# A minibinder against sarcosine oxidase subunit gamma

A proline in a surface loop marks this site on sarcosine oxidase subunit gamma from Alphaproteobacteria. In the starting design, a 92-residue minibinder laid its sheet against that ring. All structures and effects described here were computed, and none rests on a binding measurement.

Target sequence: MSNAVTALNGANYQGLATIADQGLTGMITLRGDLASAGIKAAVKSVTDLDVPAQRQALMGKGTAALWMSPDELLLLCPYAEVNTRIAGIEAALKGHHFLAVNVSDARTFLRISGSGAREVLAKLCPVDLSPEAFTPGMFRRTRMAQVPAAFWLDETGTFHLICFRSVADYAFELLKVSAQPGGEVGLYA

Starting binder: GKTTYIVSLYDDNEKEVFRKKLELDKDDDKKAFKIAIKELRKAYKKERKKYKIEILSIFVPLDFSAERYKKLAKYVKKQKDLPGAQVVFRDN

A model of the two together, with the target as the first chain:
Amino acid sequence: MSNAVTALNGANYQGLATIADQGLTGMITLRGDLASAGIKAAVKSVTDLDVPAQRQALMGKGTAALWMSPDELLLLCPYAEVNTRIAGIEAALKGHHFLAVNVSDARTFLRISGSGAREVLAKLCPVDLSPEAFTPGMFRRTRMAQVPAAFWLDETGTFHLICFRSVADYAFELLKVSAQPGGEVGLYA
Amino acid sequence: GKTTYIVSLYDDNEKEVFRKKLELDKDDDKKAFKIAIKELRKAYKKERKKYKIEILSIFVPLDFSAERYKKLAKYVKKQKDLPGAQVVFRDN
């Protein structure tokens, strides 16, 4: 019997920052009226979190809620529970206009950690990642070099990055190159 | 030889509203940086009339050295009329 595996299969690189595959994660695209009581209840039932505000990421125990656009969230949950949680969303939103789609196997989920993490990302993404401009709980949808990527900063100072599975090797190699020792530029020193 | 620079502007919804590719000589980085910054400035002044511009970027190739990156980034940071402008790596 086949089992799901990530594109990067646990890849890990330690340089100016540590870049690591975070493994299989349940991911749900949820579209609808983000201000509605129904969407708030659905998000709470899946993640035990509120609906994030514009450009905000909220994190729970093995869950997250990410603001993707005015009518779109990305919800993270345990991989094995994703279809059950989608069924719960569908029940909670019966009769409402919404879309809930399992996108778990279409995404790559990376962790970028360590004192160099801000610089590593800032060299690849057109986002001001200075400590005063990008604080824990902030989320951005952007491009990393030529590919779409989304990332957020958690309370521990770790960045979390999502991109499409089809570009996983490319994204990982970009991050490795940016994190190679000797590539320091001192952006935030 | 030539270095490919890309000057880009993004609005407050992360939509790219301007892009211009520049092929500039590798032998004179100071001149190349000046041209790239001039093009970014020209684009910003024009496009901010129509869009709420949040991100101003000069993209450089992945083989751009750390020394060249640092020099360009420092020069860009000094441009007070280009708020938040950044130098970013991009492959071609």

The proline, target Pro126, was met by binder Ile55 from strand 3 and Gln86 and Val88 from strand 4. Binder Tyr69, on helix 2, rested against target Lys123 and Val185, while binder Glu14 and Glu54 formed salt bridges with target Arg55. Each design was made from the best one so far, called the reference, and compared with it. All changes were in the binder.

## Strand 4 and its neighbours

F89R was predicted to be neutral, and the start remained the reference. Binder Phe89, on strand 4, had shared a main-chain hydrogen bond with target Lys123 and leaned against that residue. Arginine kept the bond but brought a positive charge near the lysine, apparently at little cost.

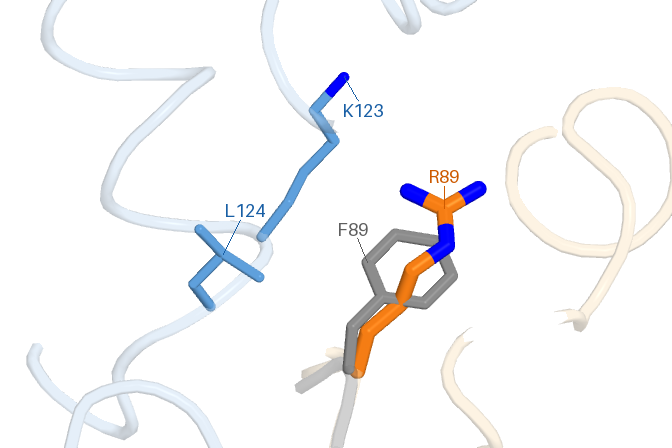
F89R beside target Lys123 and Leu124, with the old side chain in gray, the new one in orange and the target residues in blue. These views use one predicted model apiece and draw its polar contacts as dashes; a bond that most other predictions lack is treated as absent in the text.

F89E was predicted to be strongly deleterious. The binder could no longer be placed reliably, so the fate of the hydrogen bond to target Lys123 was unknown. Charge alone would have favored glutamate over arginine beside a lysine, and the contacts did not explain the result.

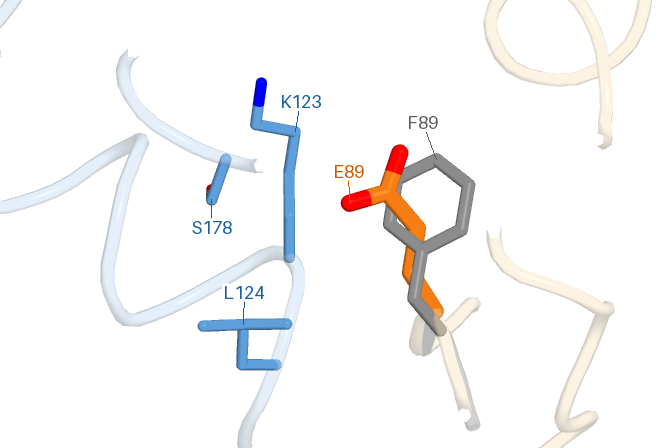
F89E laid onto the reference pose, with target Lys123, Leu124 and Ser178.

N13D+K70R+R90K was predicted to be harmless, though no gain, and was not kept. On helix 2, binder Lys70 had only grazed target Val185, whereas arginine hydrogen-bonded to the backbone of target Gly182 and Glu184. Binder loop residue 13 stayed at the fringe near target Arg55, and Lys90 lay against target Gln146 as Arg90 had. Binder Glu14 lost its salt bridge to target Arg55, so gains and losses may have cancelled.

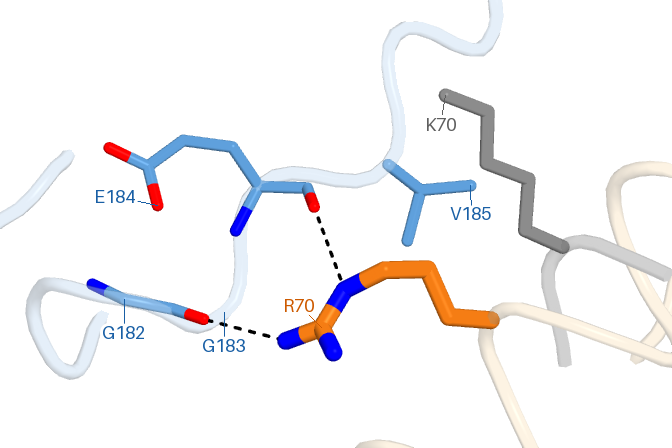
K70R with target Gly182, Gly183, Glu184 and Val185.

The V88F design was expected to be a weaker binder. Binder Val88 had fitted against target Leu124, Cys125 and Pro126, and with phenylalanine no trustworthy arrangement of the complex emerged. The ring was probably too large for a position so close to the target's main chain.

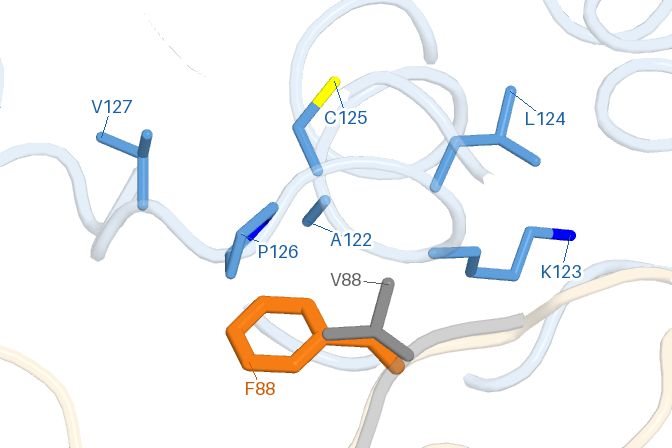
V88F with the target stretch from Ala122 to Val127.

Y69I+V88D+D91Q was predicted to be very harmful, and again the binder's placement was uncertain. It altered binder Tyr69 beside target Lys123 and Val185, binder Val88 beside the proline, and binder loop residue Asp91, which had hydrogen-bonded to target Gln146 and Tyr170. Burying a carboxylate at position 88 was a plausible cost, but the three changes could not be separated.

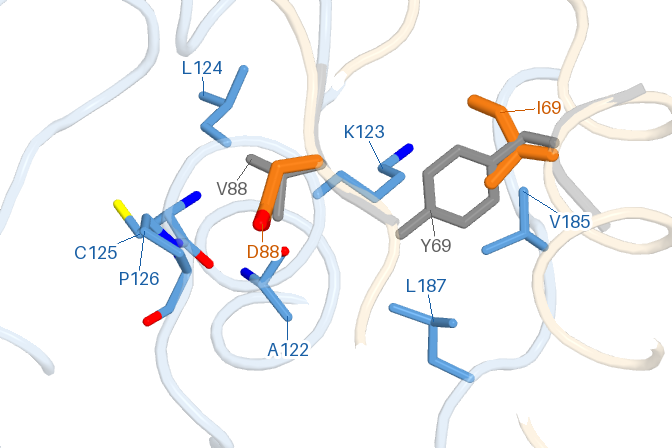
V88D and Y69I laid onto the reference pose, with target Ala122 to Pro126, Val185 and Leu187.

## Helix 2 and the face of the sheet

A73V was expected to give a much stronger binder and became the reference. Binder Ala73, on helix 2, had made no lasting contact, while valine reached target Val185 and Leu187. Its extra methyl groups probably filled a gap beside this hydrophobic loop. Elsewhere, binder Ile55 gained contact with target Val127 and Asp128, and binder Lys77 hydrogen-bonded to the backbone of target Leu187, suggesting a closer fit overall.

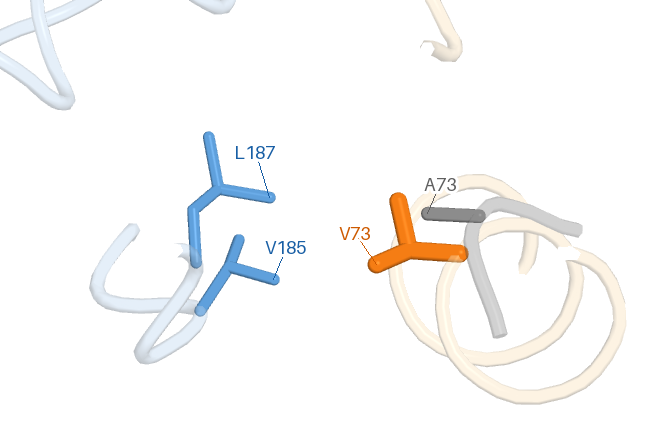
A73V with target Val185 and Leu187.

Y10F+E14P+D91M was predicted to be strongly deleterious. Binder residue 10, on strand 1, lost touch with target Pro126. In the following loop, Glu14 gave up salt bridges to target Arg55 and Arg140 for a proline that only skimmed target Arg141 and Thr142. Binder residue 91 moved from target Gln146 to Tyr170 and Leu174. Binder Leu62 gained target Val177, but binder Ile55 and Phe59 lost contacts on the proline loop. The missing salt bridges were a reasonable suspect, although no change was isolated.

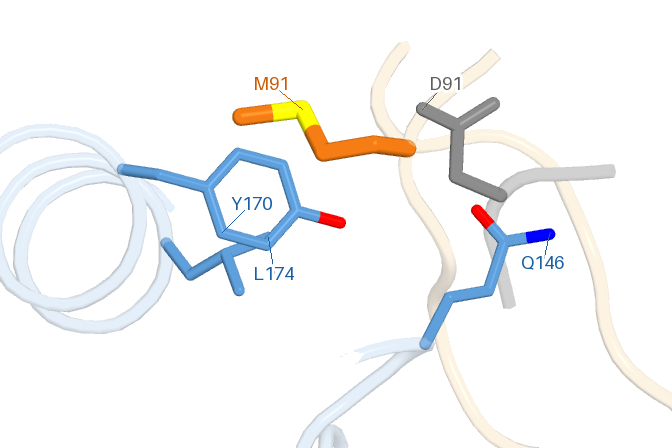
D91M with target Gln146, Tyr170 and Leu174.

With F59M, the design was expected to be a much weaker binder. Binder Phe59, on strand 3, had lain against target Pro126, and methionine made no persistent contact. Binder Ile55 also withdrew from target Val127 and Asp128, and binder Val73 from target Val185, although binder Gln86 gained contact with target Val127. A rigid aromatic ring may have supported this face in a way a flexible chain could not.

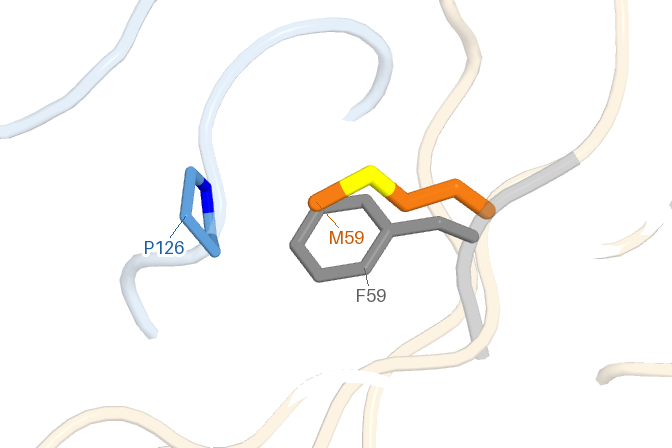
F59M with target Pro126.

K77V was predicted to be harmful. From helix 2, binder Lys77 had donated hydrogen bonds to the backbone of target Gly186 and Leu187. Valine, short and without a side-chain donor, did not engage the target, which probably loosened this edge. Binder Ile55 again left target Val127 and Asp128 as binder Gln86 settled against that valine.

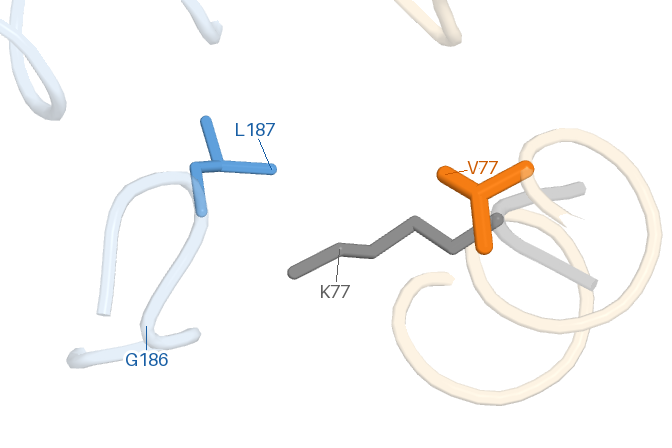
K77V with target Gly186 and Leu187.

## The proline loop and the nearby arginines

V88N was predicted to be beneficial and was carried forward. Binder Val88 had offered only nonpolar contact to target Leu124, Cys125 and Pro126. Asparagine stayed against the proline and hydrogen-bonded to the backbone of target Ala122 and Cys125. A compact, neutral amide seemed to suit these main-chain groups, consistent with the poor showing of bulky phenylalanine and of the design containing aspartate.

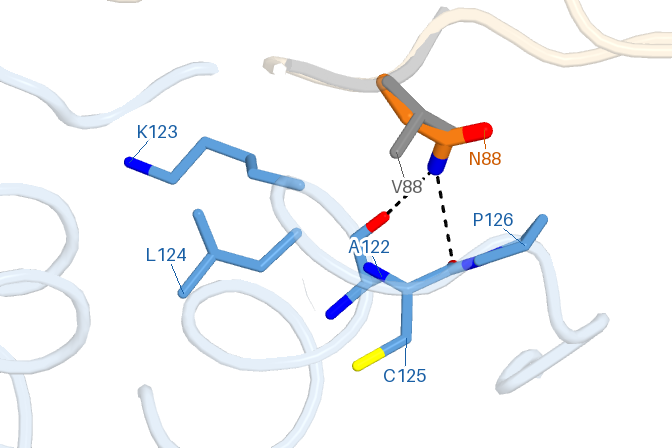
V88N with target Ala122, Lys123, Leu124, Cys125 and Pro126.

R90T was predicted to be helpful and joined the reference. Binder Arg90, on strand 4, had by now been sitting near target Arg143. Threonine removed that likely repulsion and tucked against target Ala145, and its branched side chain generally suits a strand. Target Arg143 gained a salt bridge with binder Glu16, though it also came near binder Arg19. The design advanced despite losing the hydrogen bond from binder Lys70 to target Glu184 and the contact of binder Asp91 with target Gln146.

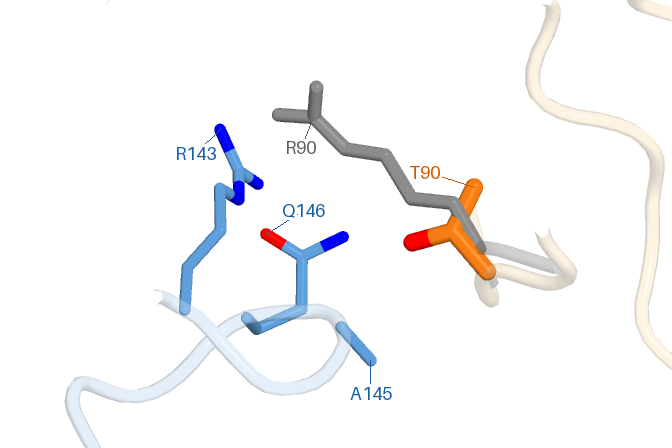
R90T with target Arg143, Ala145 and Gln146.

E14V was expected to make a far weaker binder. Binder Glu14 had paired with target Arg55 and Arg140, whereas valine lay against target Arg141 and Thr142. Binder Asp12 lost its backbone hydrogen bond to target Arg55, and binder Tyr10 left target Pro126. New nonpolar contacts from binder Leu62, Ala66 and Tyr69 did not compensate. Together with the earlier design containing E14P, this suggested that the arginine-rich patch favored an acidic partner here.

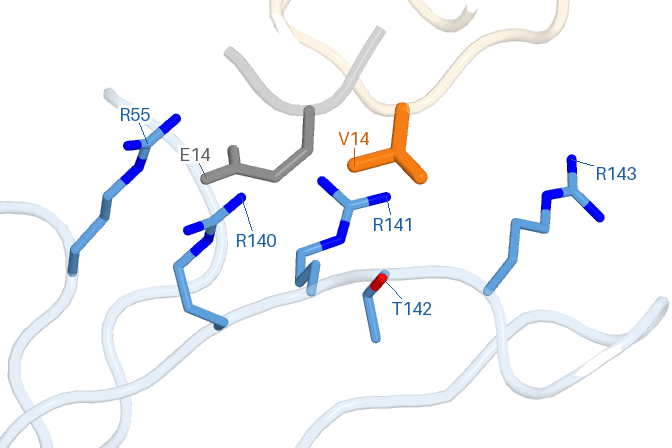
E14V with target Arg55 and Arg140 to Arg143.

## The hydrophobic contacts and the target helices

Y10F+Y69F+F89L was predicted to be beneficial, and all three changes were kept. Binder Phe10 retained target Pro126 but no longer reached Arg143, and binder Phe69 held the tyrosine's contacts with target Lys123 and Val185. Binder Leu89 preserved both the main-chain bond and the packing with target Lys123. Binder Ala66 gained contact with target Gly183, while binder Glu14 lost its bridge to target Arg140. Shedding two hydroxyls may have made the rings easier to bury, but no single change could be credited.

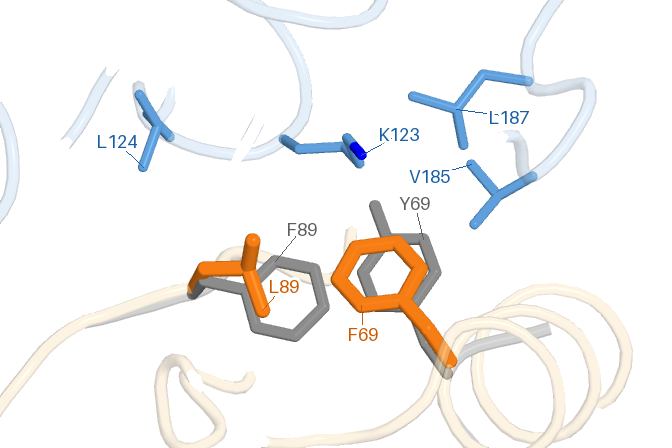
Y69F and F89L with target Lys123, Leu124, Val185 and Leu187.

F59Y was predicted to be neutral and was not adopted. Binder Phe59 had rested on target Pro126, while tyrosine only brushed that proline and target Arg143. Set beside the methionine result, this suggested that an aromatic ring mattered more than close contact with the proline, perhaps because it supported neighbouring binder side chains.

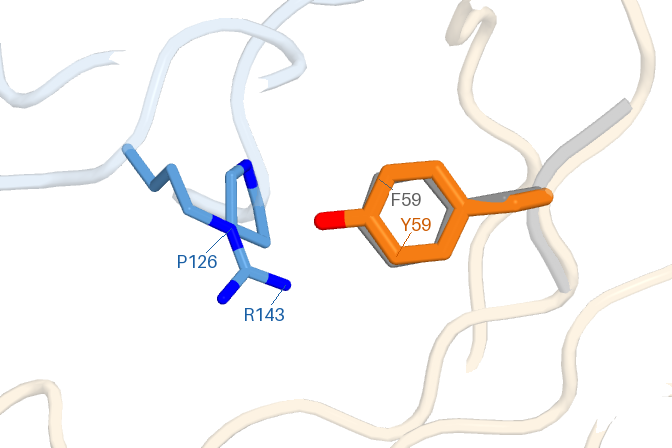
F59Y with target Pro126 and Arg143.

L89I was predicted to be harmless, leaving the reference unchanged. Isoleucine kept leucine's interactions with target Lys123 and added contact with target Leu124 and Ser178, but binder Lys77 lost its hydrogen bond to target Leu187. Every tolerated residue at binder position 89 had preserved the main-chain bond, which seemed more important than the exact side chain.

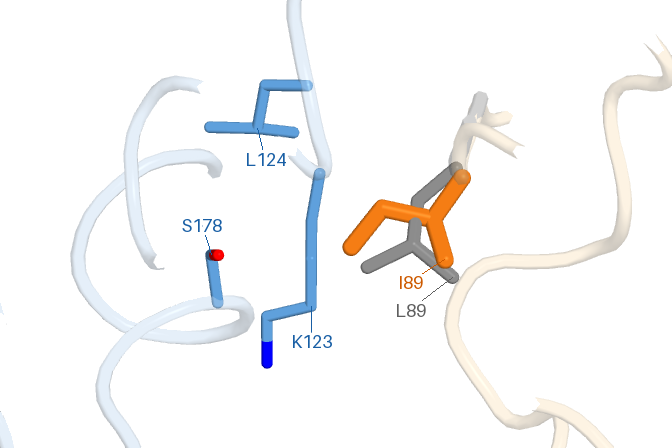
L89I with target Lys123, Leu124 and Ser178.

V87E was predicted to be deleterious. Binder Val87, on strand 4, had made only glancing contact with target Ala122 and Lys123, and glutamate added a similarly faint one with target Leu187. Binder Lys77 lost its bond to that leucine, although binder Glu14 regained target Arg140. The direct contacts explained little, but a charge may have been unwelcome in these partly nonpolar surroundings.

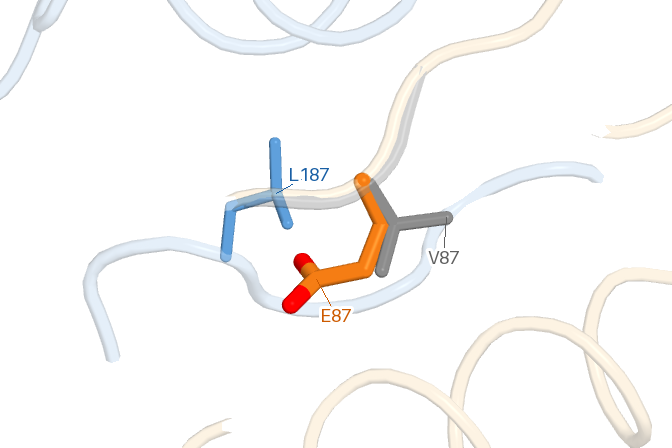
V87E with target Leu187.

The L62A design was expected to be a weaker binder. From its loop, binder Leu62 had reached Leu174 and Val177 on a target helix, whereas alanine scarcely met the valine. Lost hydrophobic burial was the likely cause, and the return of the salt bridge between binder Glu14 and target Arg140 did not offset it.

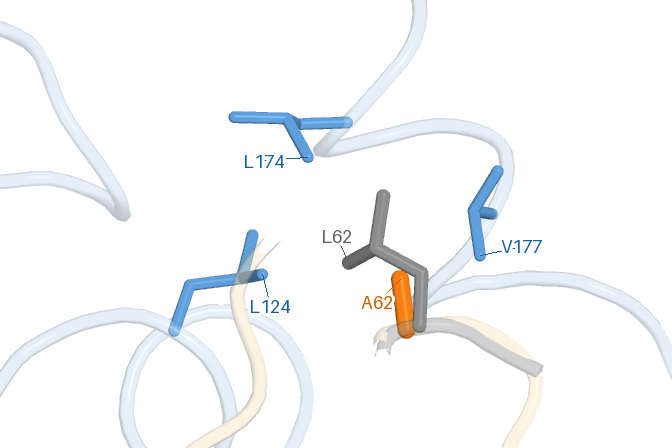
L62A with target Leu124, Leu174 and Val177.

## The whole interface

The best design of the series carried Y10F+Y69F+A73V+V88N+F89L+R90T. It was expected to be a much stronger binder than the start, and its interface was modelled with confidence.

Final binder: GKTTYIVSLFDDNEKEVFRKKLELDKDDDKKAFKIAIKELRKAYKKERKKYKIEILSIFVPLDFSAERFKKLVKYVKKQKDLPGAQVNLTDN

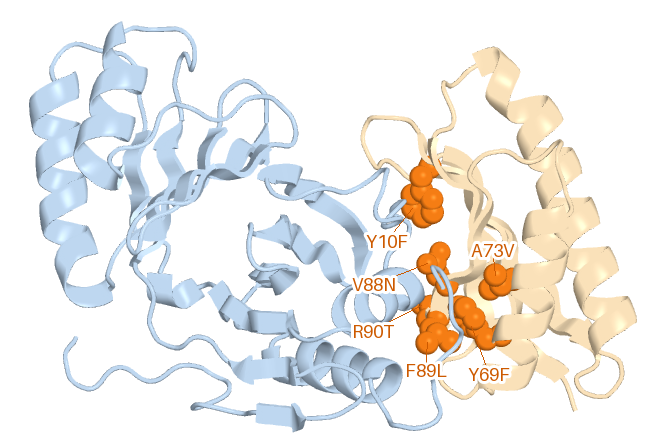
The final complex, with the target in pale blue, the binder in pale orange and the side chains that differ from the start as orange spheres.

The predictions favored a binder that surrounded target Pro126 with nonpolar side chains, namely Phe10, Ile55 and an aromatic ring at 59. The nearby target backbone was served by binder Gln86, a small neutral amide at 88 and the main chain of residue 89. On the flanks, the preferred binder had leucine at 62 for target Leu174 and Val177, Phe69 and Val73 for target Val185 and Leu187, and a long donor at 77 for that loop's backbone. Facing target Arg55 it kept acidic residues at 14 and 54. It had threonine rather than arginine at 90, and its Asp91 hydrogen-bonded to target Gln146 and Tyr170.

The predictions argued against bulk at binder position 88, glutamate at 87 or 89, loss of the ring at 59 or the acid at 14, and shorter side chains at 62 or 77.